# Minibinder mutations against a Micromonosporaceae STAS domain

The target is a STAS domain-containing protein from Micromonosporaceae.

Target sequence: MTYVINTHQLPEPTMAIAIEPQGEIRSDEAADLLRGRFTMVLAATEPQRIVVDLTAVPAISDAGMNALRLGYDEAATHHADVEIVHAAPRVHQQLSRSGLGPLLN

Starting binder sequence: SEAETRAFLDSVLEFIDELVQRAQNGATEEELRKFAAEFLQSARENFSPGLARLGARIARFFLRKALKQMQ

Backbone model:
Amino acid sequence: MTYVINTHQLPEPTMAIAIEPQGEIRSDEAADLLRGRFTMVLAATEPQRIVVDLTAVPAISDAGMNALRLGYDEAATHHADVEIVHAAPRVHQQLSRSGLGPLLN
Amino acid sequence: SEAETRAFLDSVLEFIDELVQRAQNGATEEELRKFAAEFLQSARENFSPGLARLGARIARFFLRKALKQMQ
């Protein structure tokens, strides 16, 4: 399965953007692509909220979790909220233990 | 209008996703420039002049970032 990231607007009145990684976030390259997509979305759409949808992400590395943390930090400087949804049980547990629990929904 | 603005932002997000994917998959500088030019032409045909000018700025910005990372 080739790693790709899709983005789309959520059907709600405020500007909210979904970032949907598809595939495992194991390599540093996959983590870097995720991290960079936060920058691109923030610059292009100036959203009030970013939703990271992990439905299609069966596994995440430490680099991937760090990419989420850094993306959250950048979004905060733009006053955009970030939440993480649809994490599989193992990924959810990893995120909770890594200090990303407050972003989980 | 709000509806036109949302349609425009949809097209911008699609452009970003595809541009990055093409670069990731080994597209050449010439191919990426052609893709961005096609986006600009489409934006001029489909959106108000103000939004089309914004699209041009966005396309140039992200194209430059993608090309710098290839060098």

All structures and outcomes here are computed predictions rather than measurements, and real binding may differ.

## Candidate 1: D10S and L13N

With D10S and L13N in helix 1, the binder is predicted to bind far more weakly than the starting design. Binder D10 hydrogen-bonds to target Q9, while L13 nestles among target T7, H8, I17 and T45. The mutant has no reliable placement. Polar asparagine probably replaces leucine's packing poorly, but either mutation could be responsible.

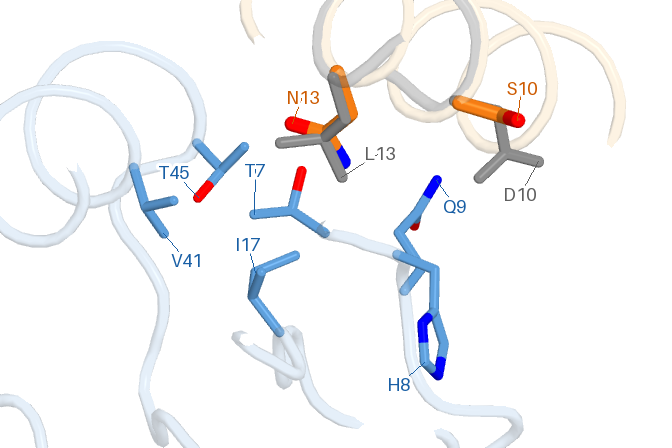
L13N and D10S overlaid on the starting pose near target T7, Q9, I17 and T45, with old side chains gray, new ones orange and target residues blue. Here and below, any dashes link polar atoms that lie close in one sampled model; a bond that most other predictions lack is treated as absent in the text.

## Candidate 2: R6Q

R6Q, in helix 1, gives a candidate predicted to bind much more weakly. Binder R6 hydrogen-bonds through its backbone to target Q9 and through its side chain to the backbone of target L10. With glutamine, no dependable complex emerges, perhaps because the smaller side chain engages this target loop less well.

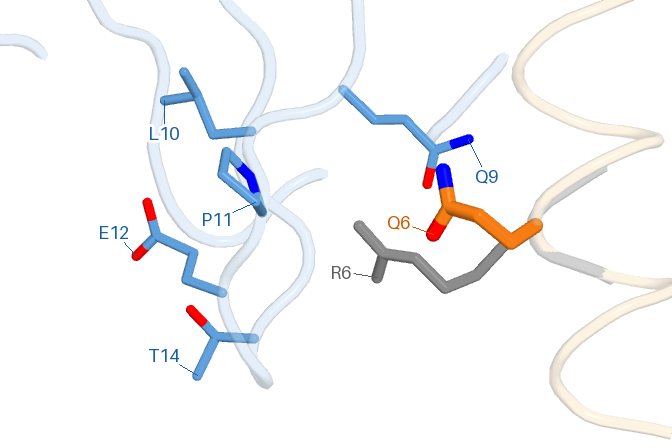
R6Q overlaid on the starting pose beside target Q9, L10, P11 and E12.

## Candidate 3: D10K

The D10K candidate is predicted to bind far more weakly. Binder D10 can accept a hydrogen bond from target Q9, whereas the longer, positive lysine side chain can only donate. That mismatch is a plausible cause, though the mutant's position is too uncertain to inspect.

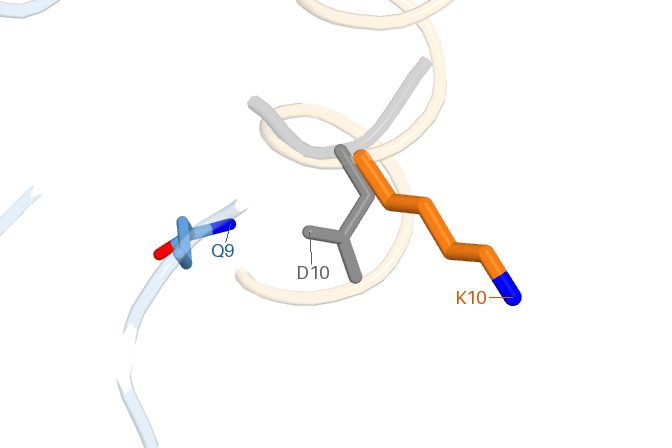
D10K overlaid on the starting pose next to target Q9.

## Candidate 4: R6S and L13Q

Carrying R6S and L13Q, the binder is predicted to bind much more weakly. Serine lacks arginine's reach toward target L10, and glutamine brings a polar amide to leucine's site by target I17 and T45. Both could hurt, and there is no trustworthy complex to help separate them.

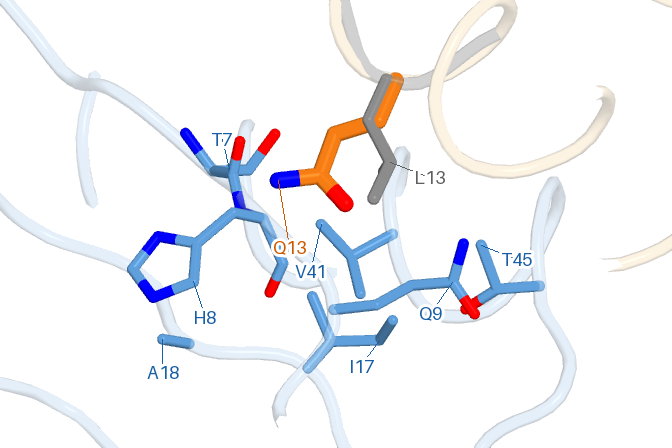
L13Q overlaid on the starting pose among target T7, H8, I17 and T45.

## Candidate 5: L13F and D17R

L13F with D17R yields a binder predicted to bind far more weakly. In helix 1, binder D17 lies against target N6 and T7, hydrogen-bonds to T7's backbone and side chain, and forms a salt bridge with target R37. The mutant cannot be placed reliably. Arginine may repel R37, and phenylalanine may crowd the space that holds binder L13.

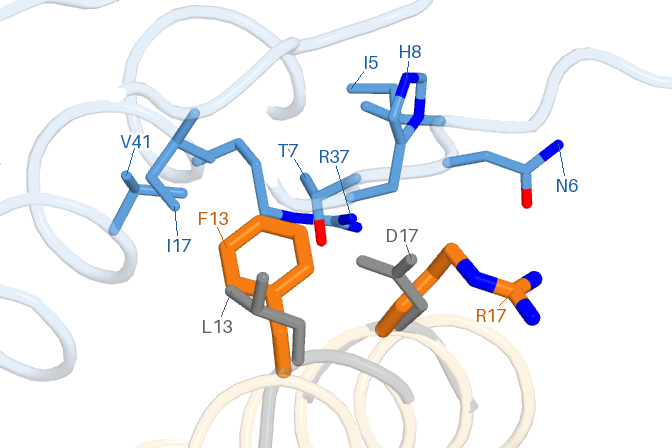
L13F and D17R overlaid on the starting pose near target N6, T7, I17 and R37.

## Candidate 6: L9Y

With L9Y in helix 1, the binder is predicted to bind far more tightly and becomes the current lead. Binder L9 rests on target M15, and tyrosine keeps that contact while also reaching target T45. Its broad ring probably covers more of the surface between the target's loop and helix.

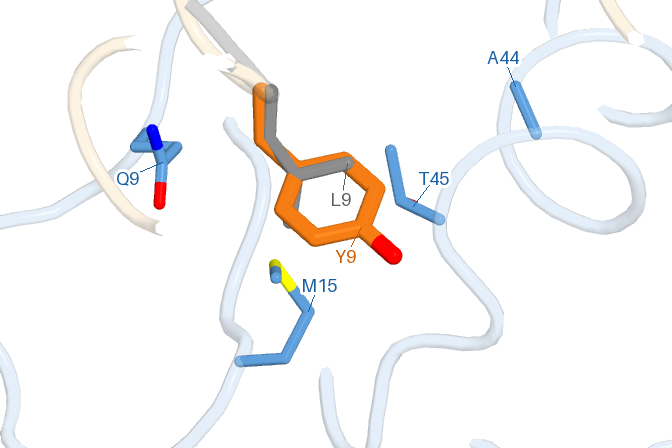
L9Y with target Q9, M15, A44 and T45.

## Candidate 7: K65Y

K65Y, in helix 3, leaves predicted binding about the same, so the current lead stands. Binder K65 has no lasting contact with the target, while tyrosine lies against target M40. This added contact apparently contributes too little to matter alone.

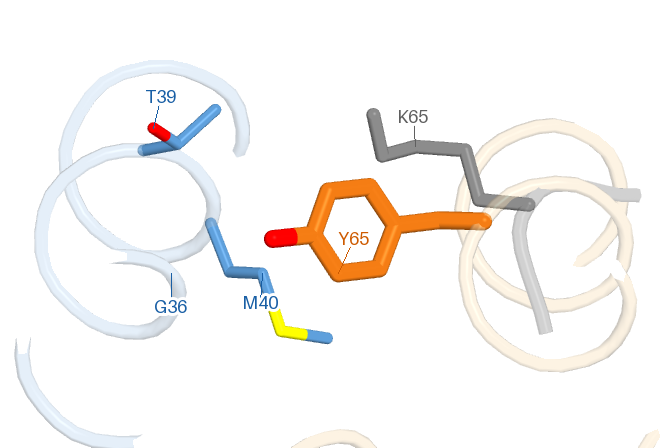
K65Y with target G36, T39 and M40.

## Candidate 8: R6W and V20E

The candidate combining R6W and V20E is predicted to bind much more weakly than the current lead. No credible bound arrangement emerges. Binder V20, in helix 1, sits against target R37 and M40, where partly burying a glutamate could cost more than pairing with R37 returns. R6W also removes the side chain that bonds to target L10, leaving the cause unresolved.

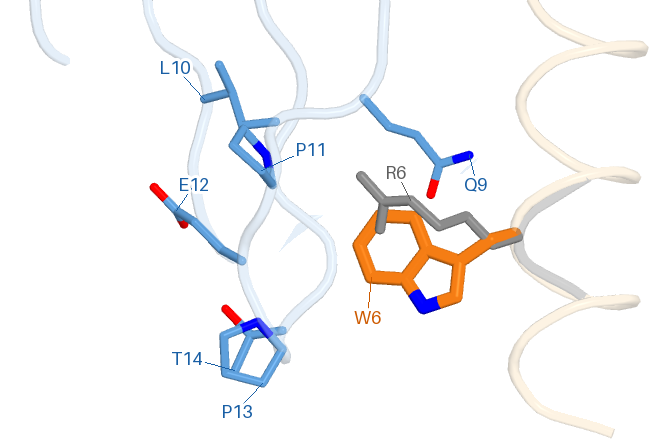
R6W overlaid on the current lead's pose beside target Q9, L10, P11 and E12.

## Candidate 9: K65Y and A66V

With K65Y and A66V together, the binder is predicted to bind more tightly, and both mutations join L9Y in the current lead. Neither original residue engages the target steadily. Binder Y65 now meets target T39 and M40, V66 grazes target M40, and binder F62 gains target A43. Since K65Y alone changes little, valine appears to make the difference, possibly by adjusting how helix 3 sits. Whether it needs the tyrosine is untested.

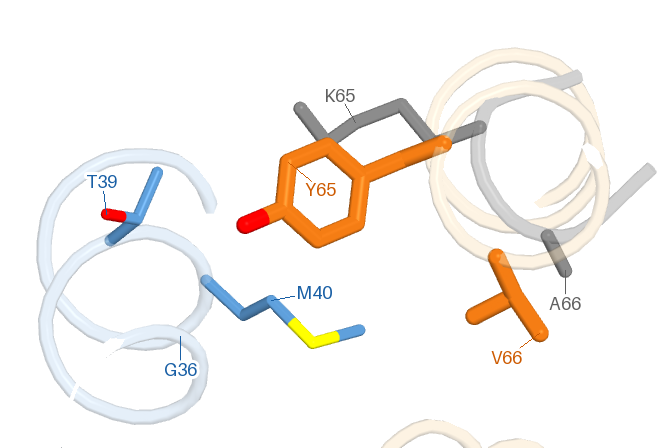
K65Y and A66V with target G36, T39 and M40.

## Candidate 10: Y9Q

The Y9Q candidate is predicted to bind more weakly and is set aside. Glutamine still touches target M15 and T45, but probably offers them less nonpolar surface than the ring does. Binder R6 also loses its packing against target Q9 and its bond to target L10, although binder I16 gains target R37.

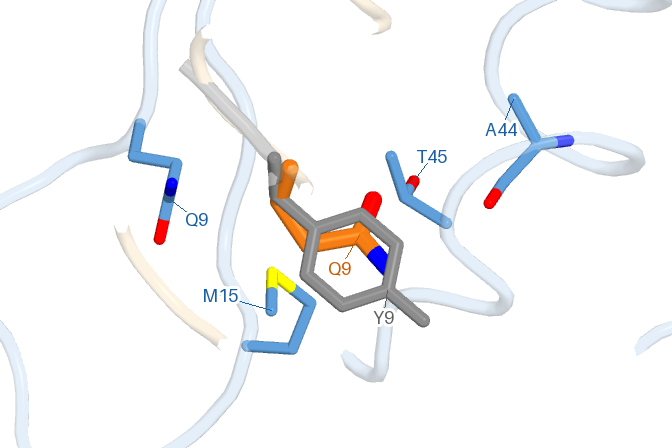
Y9Q with target Q9, M15, A44 and T45.

## Candidate 11: N25K

Predicted binding is essentially unchanged by N25K, which is not kept. Binder N25, late in helix 1, has no steady target partner, while lysine reaches target M1. Chain ends are often mobile, so a contact there may be worth little.

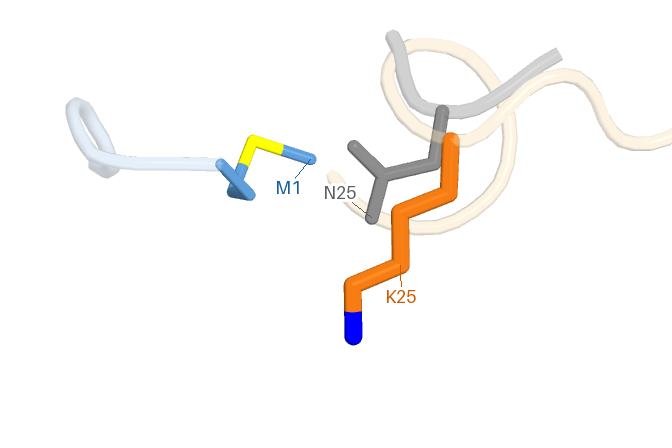
N25K with target M1.

## Candidate 12: D17M and I58S

D17M and I58S produce a binder predicted to bind more weakly. Methionine stays against target N6 and T7 but gives up aspartate's hydrogen bonds to T7 and salt bridge with target R37. In helix 3, serine loses isoleucine's faint contact with target A44. New contacts, including binder Q21 and N25 with target T2, do not compensate. The lost polar bonds are a likely cause, though neither mutation is tested alone.

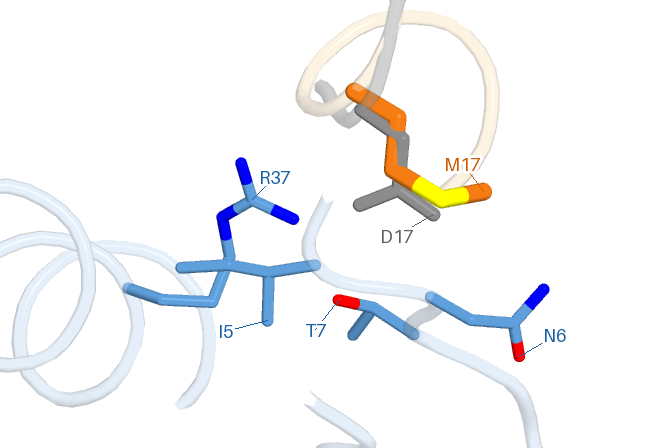
D17M with target I5, N6, T7 and R37.

## Candidate 13: V20W

With V20W, the binder is predicted to bind more weakly. Tryptophan retains valine's contacts with target R37 and M40 and adds target L33. Elsewhere, binder I16 gains target R37, binder I58 gains target A44, and binder F61 replaces F62 against target A43. These contacts do not explain the decline, though the bulky ring may fit awkwardly.

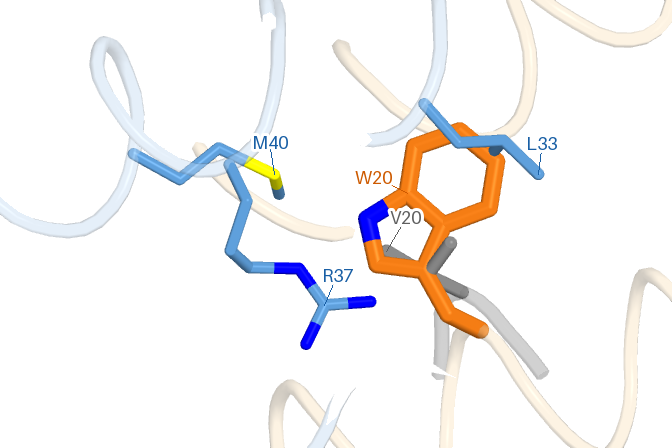
V20W with target L33, R37 and M40.

## Candidate 14: F62L

F62L, in helix 3, gives a binder predicted to bind more tightly, which becomes the current lead. Leucine keeps phenylalanine's contacts with target M40 and A44 but lets go of target A43. Meanwhile, binder I16, Q24 and I58 gain packing against target R37, T2 and A44, respectively. The smaller side chain may let both helices settle more snugly.

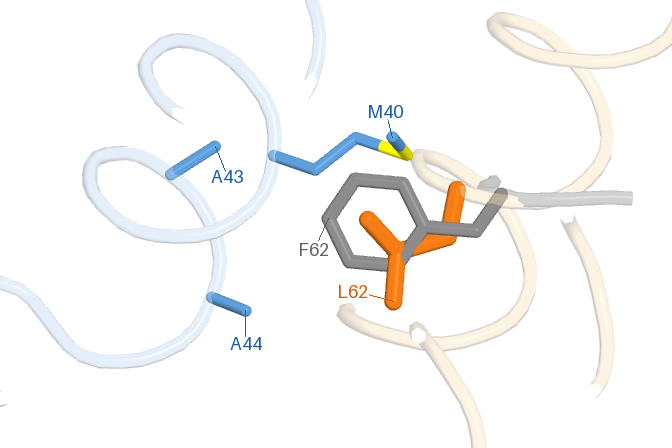
F62L with target M40, A43 and A44.

## Candidate 15: Q24S and L62F

The candidate with Q24S and L62F is predicted to bind more weakly. Binder Q24, in helix 1, lies against target T2 and L33, whereas serine only brushes L33. Phenylalanine regains target A43, but binder L13, I58 and F61 lose target Q9, A44 and A43, respectively. Undoing F62L could account for the decline, so serine's share is unclear.

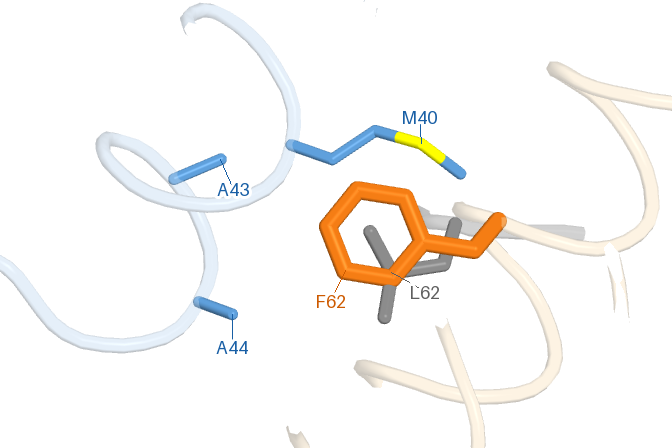
L62F with target M40, A43 and A44.

## Candidate 16: V20K

Carrying V20K, the binder is predicted to bind far more weakly. Valine's packing against target R37 and M40 gives way to a complex with no well-defined arrangement. Lysine would put a positive charge beside both an arginine and a nonpolar methionine. Together with V20W, this suggests a site suited to a compact, uncharged side chain.

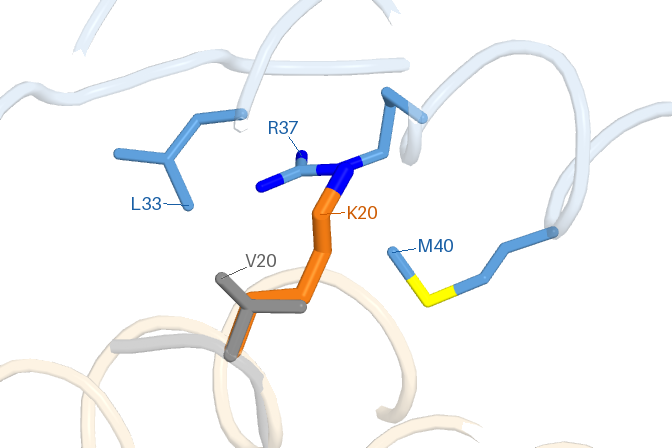
V20K overlaid on the current lead's pose near target L33, R37 and M40.

## Candidate 17: R6W and Q24L

R6W and Q24L together leave predicted binding about level, and neither is kept. Binder W6 preserves the backbone bond to target Q9 and trades arginine's bonds to the backbone of target L10 and E12 for packing along L10 and P11. Binder L24 retains target L33 but loses T2. Packing may substitute for hydrogen bonding here, and the tolerance of tryptophan points toward V20E as the likelier problem in candidate 8.

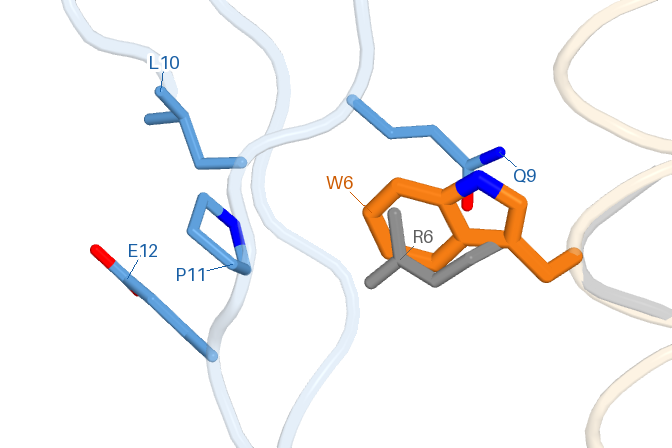
R6W with target Q9, L10, P11 and E12.

## Candidate 18: I16Q and V66A

With I16Q and V66A, the binder is predicted to bind much more weakly. Binder I16 in helix 1 and V66 in helix 3 both press against target M40, and I16 also meets target R37. The mutant finds no convincing placement. Both mutations remove nonpolar surface around M40, a plausible cause, but their separate effects are unknown.

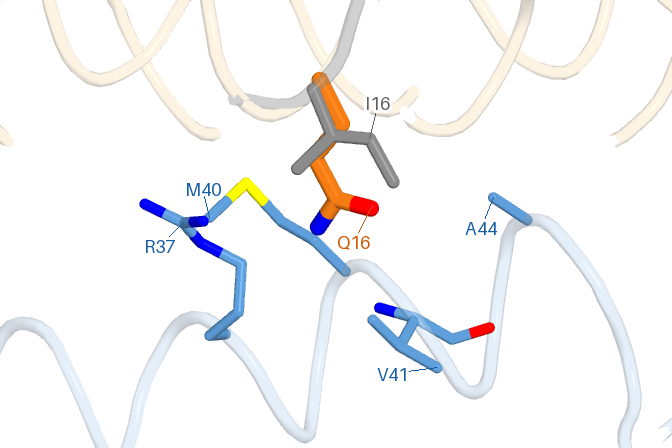
I16Q overlaid on the current lead's pose near target R37, M40, V41 and A44.

## The design with L9Y, F62L, K65Y and A66V

Candidate 14 is the best overall and is predicted to bind far more tightly than the starting design.

Final binder sequence: SEAETRAFYDSVLEFIDELVQRAQNGATEEELRKFAAEFLQSARENFSPGLARLGARIARFLLRYVLKQMQ

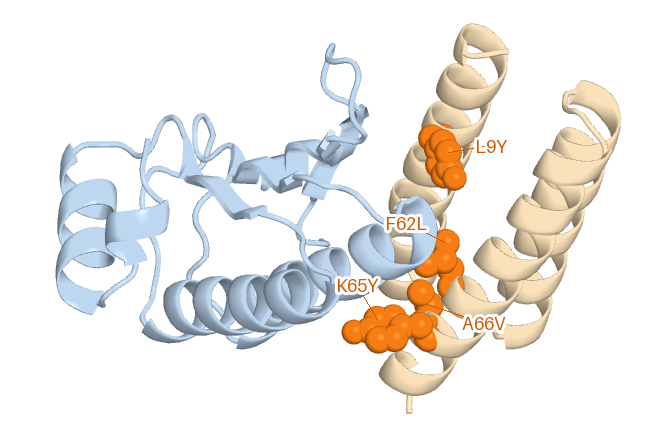
The whole final complex, with the target pale blue, the binder pale orange and the side chains changed by L9Y, F62L, K65Y and A66V as orange spheres.

## What this target wants from a binder

Along binder helix 1, the predictions favor an aromatic Y9 over target M15 and T45, and a compact, nonpolar V20 against target R37 and M40. D10 supplies a hydrogen bond to target Q9, and position 6 seems to need a large side chain along the adjacent loop, either arginine or possibly tryptophan. The predictions also support keeping aliphatic L13 and I16, and an acidic D17 for target T7 and R37, although that evidence comes only from paired mutations.

On binder helix 3, they favor hydrophobic cover for the target helix around M40 and A44, with leucine rather than phenylalanine at 62, and Y65 together with V66.

They disfavor charge or bulk at binder position 20, lysine at 10, and glutamine at 6 or 9. Extra contacts alone, such as one to the target's N-terminus, do not ensure tighter predicted binding.